# Designing a minibinder for an Acidobacteriota serine/threonine protein phosphatase

Target phosphatase: MDLIFSDIHSNLHALRILLRYAKKRIIDRYVLLGDLVGYGANPNETLDLIRQLEPRVMVRGNHDRACITPGSDAAFSLPARMAVSWTRGRLTEENAWFLENIPAGPITLDAGYTIAHGSPLDEDDYLLHPREALAAFDGFPGQVCFFGHTHLPGAYELDDEAQRLTWITFEPGTWFPLRDGCKYLINPGSVGQPRDRDPRLSFLTYDPSHRRVKLHRLDYDHAGASRAILAAGLHSNLAERLHHGI

Starting binder, 71 residues: MRLILEPDDEKNTLDVELEDKDGEVILSAEVNPDNDEEVEELLDKVKSVLEEKGEKNFESVIIKLAYILRH

Predicted complex (target, then binder):
């Protein structure tokens, strides 16, 4: 059983709930799709927990890169740039080094799937448009690529024979089987900043032996996360949006 | 739920089909993503149909469509 998670964004309150849930299960591999930091108020605590967890594999996100490379945030919104700048000034040497050494995607695992932050063709591509998604299916071997970045859980399914592209929304708590003859681009959503108007943290479990995924949506202390953002002096929108999953 | 997406490059349109968990087609439409009025009409229609059906995950579909159509 693999746990696939992404876009933690320094949200310690959400990460603690995910890890508490995972402790009650048999998880063979933790797979992290990037954006460990940015937006949120607890970058060092988040990174300390991830270092202790020792994920089997992870890729960097655009916020991770921006927090260690000044000037790489030109396309970010003002609240996001403020959060990145604030984070950069607060990282310990150990956590800055850890963050700097997270590799860029894509990475293909022996378990038969690929991971990327955005597109396997371009780590900064959101894969929001069907044409971008169709192109990305040529960017990885085998049946499955996991990606993050959008904070929107779901999957693109490409049927090889029909050449039919489908976006699938998952029912939380229900296994979704991957079909033979299809390729998949699968997004776990965001742990720390959901954007699908469900404020609950989001992640996937993947069962490679039965080729099936399950979406998980868990409540967490949104008020605590929001208070931490306000206390840090970060933009109030970053605190407010957590309550609405926007 | 399944959102079928078929671009038509010659028309500059996107064919959109929405299927429920049972495979029933509950909406079928063609939209020009460069036409703001058509985009708003489709999003409103999708919202209305999904609310009428009582679908729990309807907002994620609307958000995904909005990102597709307004990108």
């Amino acid at each position: 059983m693999d746990l696939i998670f992404s876009d933690i964004h320094s949200n310690l309150h959400a990460l603690r709930i995910l890890l508490r849930y995972a402790k009650k299960r048999i998880i063979d591999r933790y797979v992290l799709l990037g954006d460990l930091v940015g937006y949120g108020a607890n970058p060092n605590e988040t990174l300390d927990l991830i270092r202790q967890l020792e994920p089997r594999v992870m890729v960097r996100g655009n916020h991770d890169r921006a927090c260690i490379t000044p000037g790489s945030d030109a396309a970010f919104s003002l609240p996001a740039r403020m959060a990145v700048s604030w984070t950069r000034g607060r990282l310990t040497e150990e956590n800055a080094w850890f963050l700097e050494n997270i590799p860029a995607g894509p990475i293909t695992l022996d378990a038969g799937y690929t991971i990327a932050h955005g597109s396997p063709l371009d780590e900064d591509d959101y894969l929001l448009h069907p044409r971008e998604a169709l192109a990305a299916f040529d960017g990885f071997p085998g049946q499955v690529c996991f990606f993050g970045h959008t904070h929107l859980p779901g999957a693109y399914e490409l049927d090889d024979e029909a050449q039919r592209l489908t976006w699938i929304t998952f029912e939380p708590g229900t296994w979704f089987p991957l079909r033979d003859g299809c390729k998949y681009l699968i997004n776990p959503g965001s742990v720390g900043q959901p954007r699908d108007r469900d404020p609950r943290l989001s992640f996937l479990t993947y069962d490679p032996s039965h080729r099936r995924v399950k979406l998980h949506r868990l409540d967490y202390d949104h008020a605590g996360a929001s208070r931490a953002i306000l206390a840090a002096g970060l933009h109030s929108n970053l605190a407010e949006r957590l309550h609405h999953g926007i | 739920m399944r959102l079928i997406l078929e671009p038509d490059d010659e028309k500059n349109t996107l064919d959109v089909e929405l299927e429920d968990k049972d495979g029933e087609v509950i909406l079928s439409a063609e939209v020009n993503p460069d036409n703001d009025e058509e985009v708003e009409e489709l999003l409103d229609k999708v919202k209305s149909v999904l609310e009428e059906k009582g679908e729990k995950n309807f907002e994620s579909v609307i958000i995904k469509l909005a990102y597709i159509l307004r990108h």

The site includes the target strand from R164 to T169, nearby Y156 and E157, a helix bearing P130 and R131, and loops carrying L128, L152, D196 and R197. The binder's first strand pairs with that target strand through backbone hydrogen bonds, while its second helix lies against Y156, W167 and the loops.

All structures and outcomes here are computed, and none has been confirmed by experiment. Each candidate adds substitutions to the baseline, the best binder so far.

## Candidate 1

Does K64M + I68M cost us any binding?

Prediction: No, it gains binding, and this becomes the baseline.

Both positions lie in the binder's second helix. K64 hydrogen-bonds to target Y156 and rests against Y156 and W167. M64 gives up the hydrogen bond, keeps the packing and adds target L128. Residue 68 shifts from target P130 to Y156 and W167. Flexible, nonpolar methionines plausibly suit this aromatic patch, though neither can be credited alone.

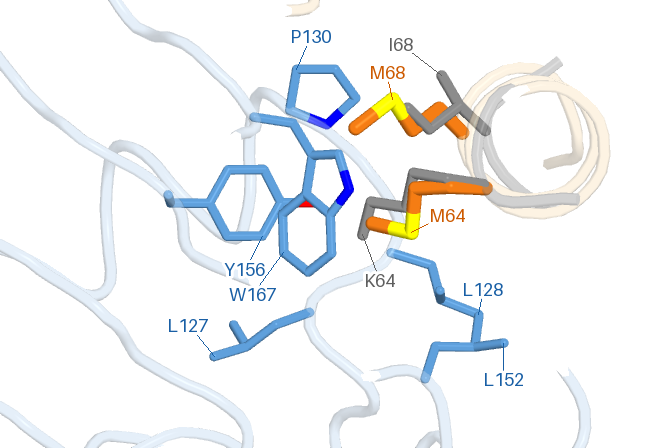
K64M + I68M near target L128, P130, Y156 and W167, with old side chains gray, new ones orange and target residues blue. Here and below, any dashes link polar atoms that lie close in one sampled model; the text follows the consensus of the predictions, so the two can differ.

## Candidate 2

Which binds more tightly, D8S + E59L or the baseline?

Prediction: The baseline, which stays.

On the first strand, D8 only grazes target R131, and S8 makes no lasting contact. In the second helix, L59 still leans on target R197 but cannot form the salt bridge that E59 makes. Binder M68 also leaves target Y156 and W167. The lost charge pairing may contribute, but the substitutions are not separated.

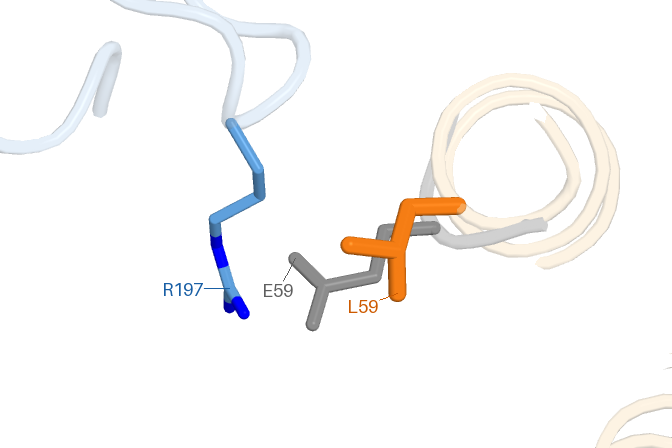
E59L beside target R197.

## Candidate 3

Which direction does binding move with R2M + L5Y?

Prediction: Sharply downward, so both are dropped.

On the first strand, R2 forms a salt bridge with target E157 and lies across T166 and I168. M2 retains only T166. Y5 keeps the backbone bond to target L165 and adds packing against L165 and P130, while binder S60 reaches target D196. Losing the arginine's contacts could outweigh these additions, or the tyrosine may itself fit poorly.

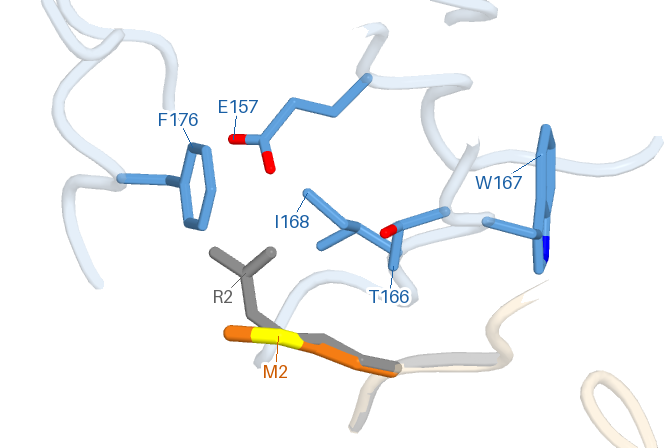
R2M with target E157, T166 and I168.

## Candidate 4

Does N57Y cost us anything?

Prediction: No, binding holds about level, and the baseline stays.

Loop residue N57 just brushes target E171, and the tyrosine finds no steady partner. Binder M1 loses its backbone bond to target T169, with little apparent consequence.

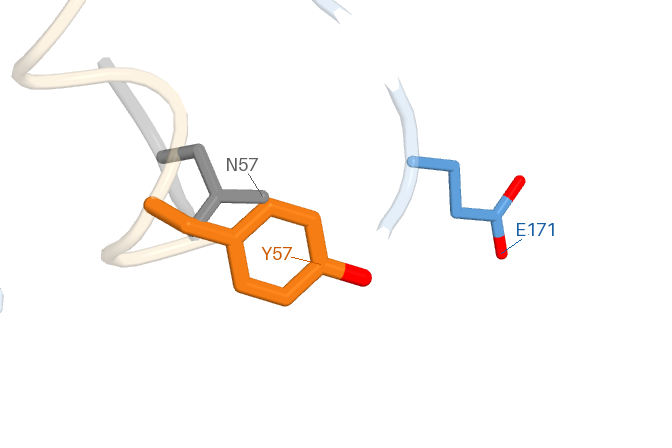
N57Y near target E171.

## Candidate 5

Compare L5H + E59I with the baseline: which binds more tightly?

Prediction: The baseline, by a wide margin, so neither is kept.

H5 preserves the backbone bond to target L165 and touches P130, bringing a polar ring to a largely nonpolar spot. I59 stays against target R197 without the salt bridge. Either change could be responsible.

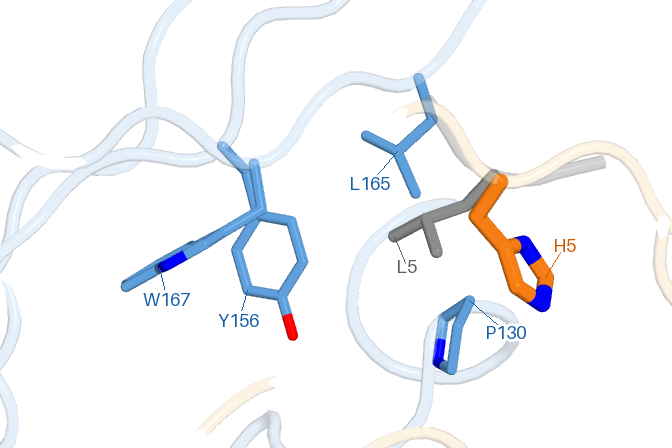
L5H among target P130, Y156, L165 and W167.

## Candidate 6

Which way does L14V + M68V move binding?

Prediction: Far downward, and the baseline stands.

L14, on the binder's second strand, rests on target P130, which the shorter valine no longer reaches. V68 touches P130 but abandons target Y156 and W167. Both substitutions shorten nonpolar side chains, probably leaving this surface less well covered.

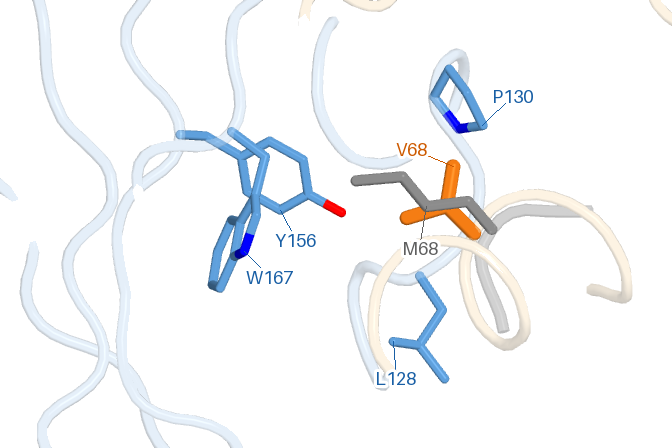
M68V with target L128, P130, Y156 and W167.

## Candidate 7

Is there a binding cost to L3F?

Prediction: Yes, binding is lost, so L3 stays.

F3 keeps the strand's backbone bond to target W167 and adds side-chain packing there. However, binder M64 trades target L128 and Y156 for L152, and binder I63 loses target D196. The rigid ring may gain its contact at the expense of the helix's fit.

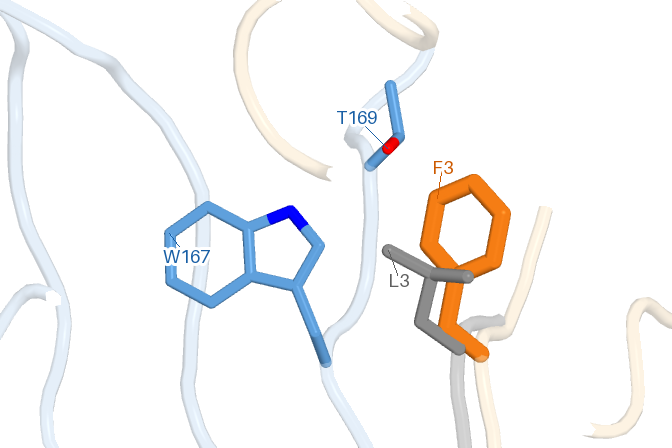
L3F beside target W167 and T169.

## Candidate 8

Which is the tighter binder, L5E or the baseline?

Prediction: The baseline, which carries on.

E5 touches target P130, but the backbone bond to target L165 disappears. New contacts elsewhere, including a salt bridge from binder E19 to target R164, do not compensate. A charge in these nonpolar surroundings probably unsettles the strand pairing.

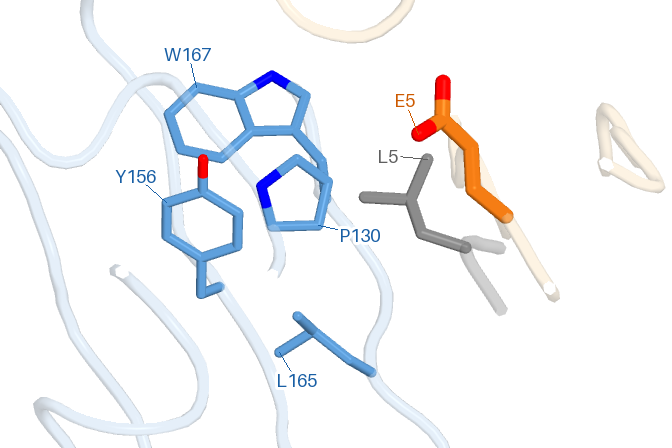
L5E among target P130, Y156, L165 and W167.

## Candidate 9

Where does binding go with L3W + I63Q?

Prediction: Steeply downward, and both are discarded.

W3 keeps the backbone bond to target W167 and packs against it. In the helix, I63 covers target L152, D196 and R197, whereas Q63 holds only R197, adding a hydrogen bond. Binder M64 again swaps target L128 for L152, as with L3F, among other shifts. Bulk at position 3 and lost nonpolar cover at 63 are both plausible causes.

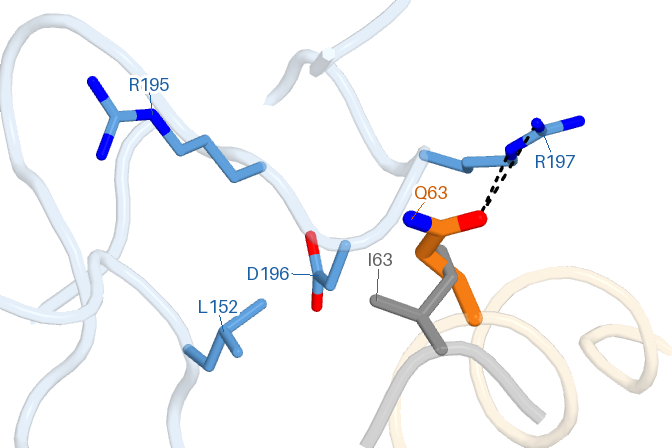
I63Q with target L152, D196 and R197.

## Candidate 10

Does D9L cost us any binding?

Prediction: Yes, binding weakens, so D9 remains.

This loop aspartate forms a salt bridge with target R131, which leucine hardly reaches. With no other contact changing, the missing charge pair is the likely explanation.

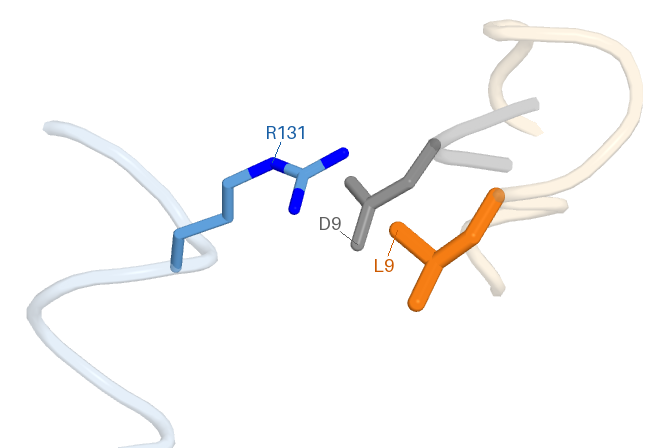
D9L beside target R131.

## Candidate 11

Between Y67E and the baseline, which binds more tightly?

Prediction: Y67E, which becomes the new baseline.

In the second helix, Y67 packs against target L128 and L152, while E67 keeps only L128. Binder L5 gains packing on target L165. Removing the ring may let the binder settle differently, but the contacts do not clearly explain the gain.

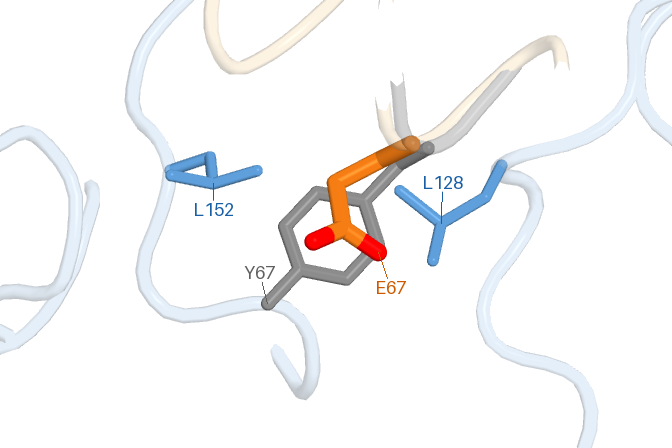
Y67E with target L128 and L152.

## Candidate 12

Which direction does binding move with N57Y, now that E67 is present?

Prediction: Downward, so N57 stays.

The asparagine has no steady partner here, and the tyrosine reaches target P172. Meanwhile binder L3 and L5 lose their packing on target W167 and L165, respectively. This may be why a substitution that was neutral on the earlier baseline now hurts.

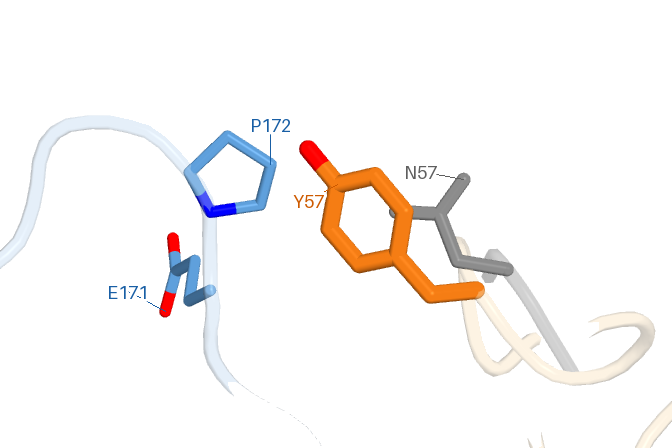
N57Y near target E171 and P172.

## Candidate 13

Do we give up any binding with D9Q?

Prediction: Yes, a great deal, and the baseline is unchanged.

Glutamine is polar but uncharged, and the salt bridge to target R131 fades to a glancing contact. Binder L3 and L5 also lose packing on target W167 and L165. Together with D9L, this suggests that position 9 needs negative charge.

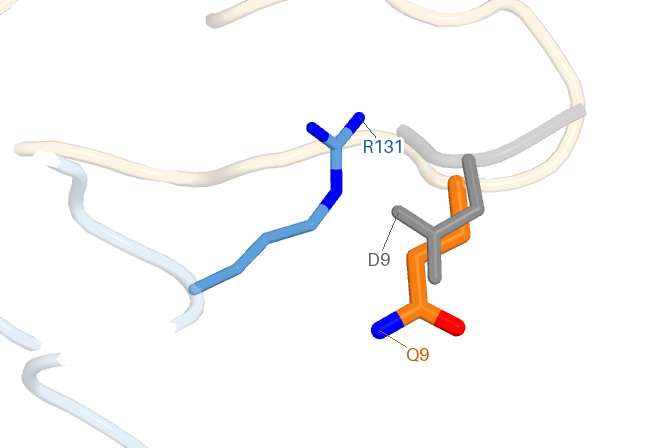
D9Q beside target R131.

## Candidate 14

Which binds more tightly, L3I + S60Q or the baseline?

Prediction: Neither; they look equivalent, so the baseline stays.

I3 retains leucine's backbone bond and packing with target W167. In the helix, S60 only skims target T169 and D196, while Q60 lies against D196 and hydrogen-bonds to its backbone. Binder L5 gains target P130, but binder M64 loses target Y156 and binder M68 loses P130. Gains and losses may cancel.

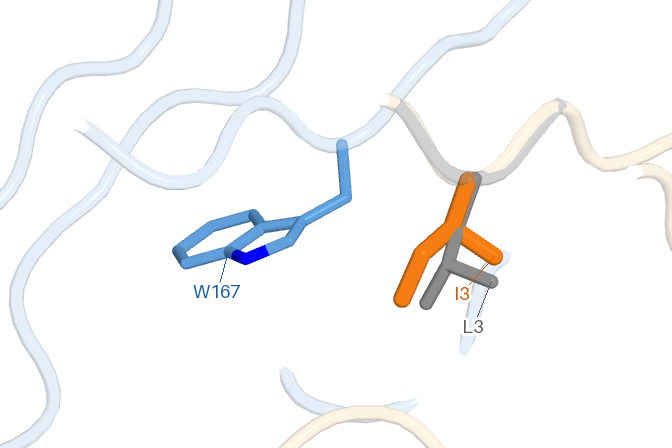
L3I beside target W167.

## Candidate 15

Which way does binding move with L3M?

Prediction: Upward, and M3 joins the baseline.

Like leucine, methionine packs against target W167 and keeps the backbone bond, while binder M1 loses its bond to target T169. These contacts do not account for the gain. An unbranched, flexible chain may fit beside W167 more easily than leucine, isoleucine or a rigid ring.

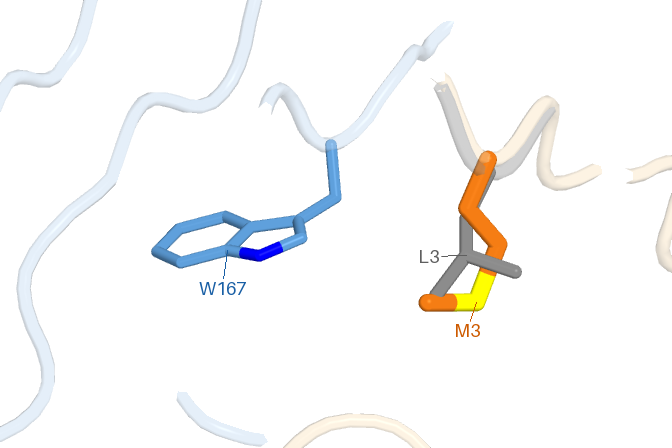
L3M beside target W167.

## Candidate 16

Does E55V cost us anything?

Prediction: No, binding is about the same, and E55 is retained.

Neither side chain at this loop position makes steady contact with the target, which fits the lack of effect.

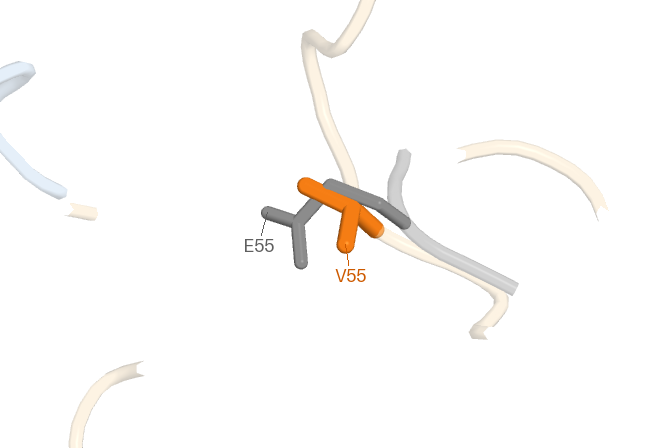
E55V, with no target residue close enough to be drawn.

## The resulting design

The overall best is candidate 15: MRMILEPDDEKNTLDVELEDKDGEVILSAEVNPDNDEEVEELLDKVKSVLEEKGEKNFESVIIMLAEMLRH

It carries L3M + K64M + Y67E + I68M and is predicted to bind far better than the start, with a confidently modelled interface. In the final model, binder M1 again bonds to target T169, binder P7 rests on target R131 and L134, and binder M68 and R70 form backbone-mediated hydrogen bonds with target H129.

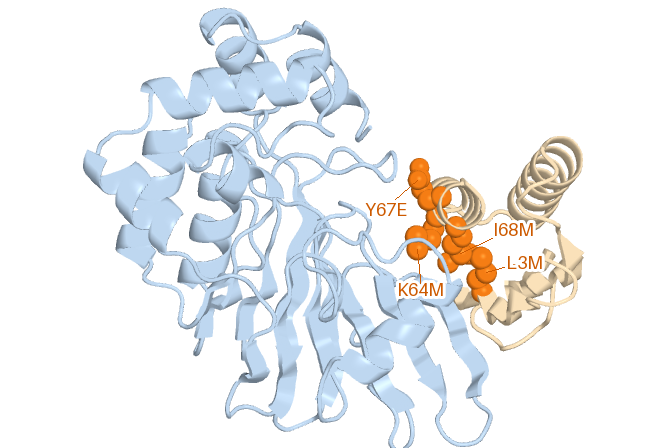
The final complex, with the target pale blue, the binder pale orange and side chains that differ from the start as orange spheres.

## What this target wants

The predictions favor a binder strand whose positions 1, 3 and 5 pair with the backbone of target T169, W167 and L165. Methionine does best at 3, and leucine at 5. Avoid aromatic bulk at 3 and negative charge at 5.

In the helix, they favor methionines at 64 and 68, introduced together, over target Y156 and W167, and glutamate over tyrosine at 67. Keeping nonpolar I63 against target L152 and L14 against target P130 looks prudent, although both were changed only in pairs.

Among charged contacts, the clearest predicted need is an acidic residue at 9 facing target R131. Binder R2 near target E157 and binder E59 near target R197 also seem worth keeping, again on evidence from paired substitutions. Valine at 55 and tyrosine at 57 offer no predicted benefit, and a new contact deserves caution whenever it displaces existing packing.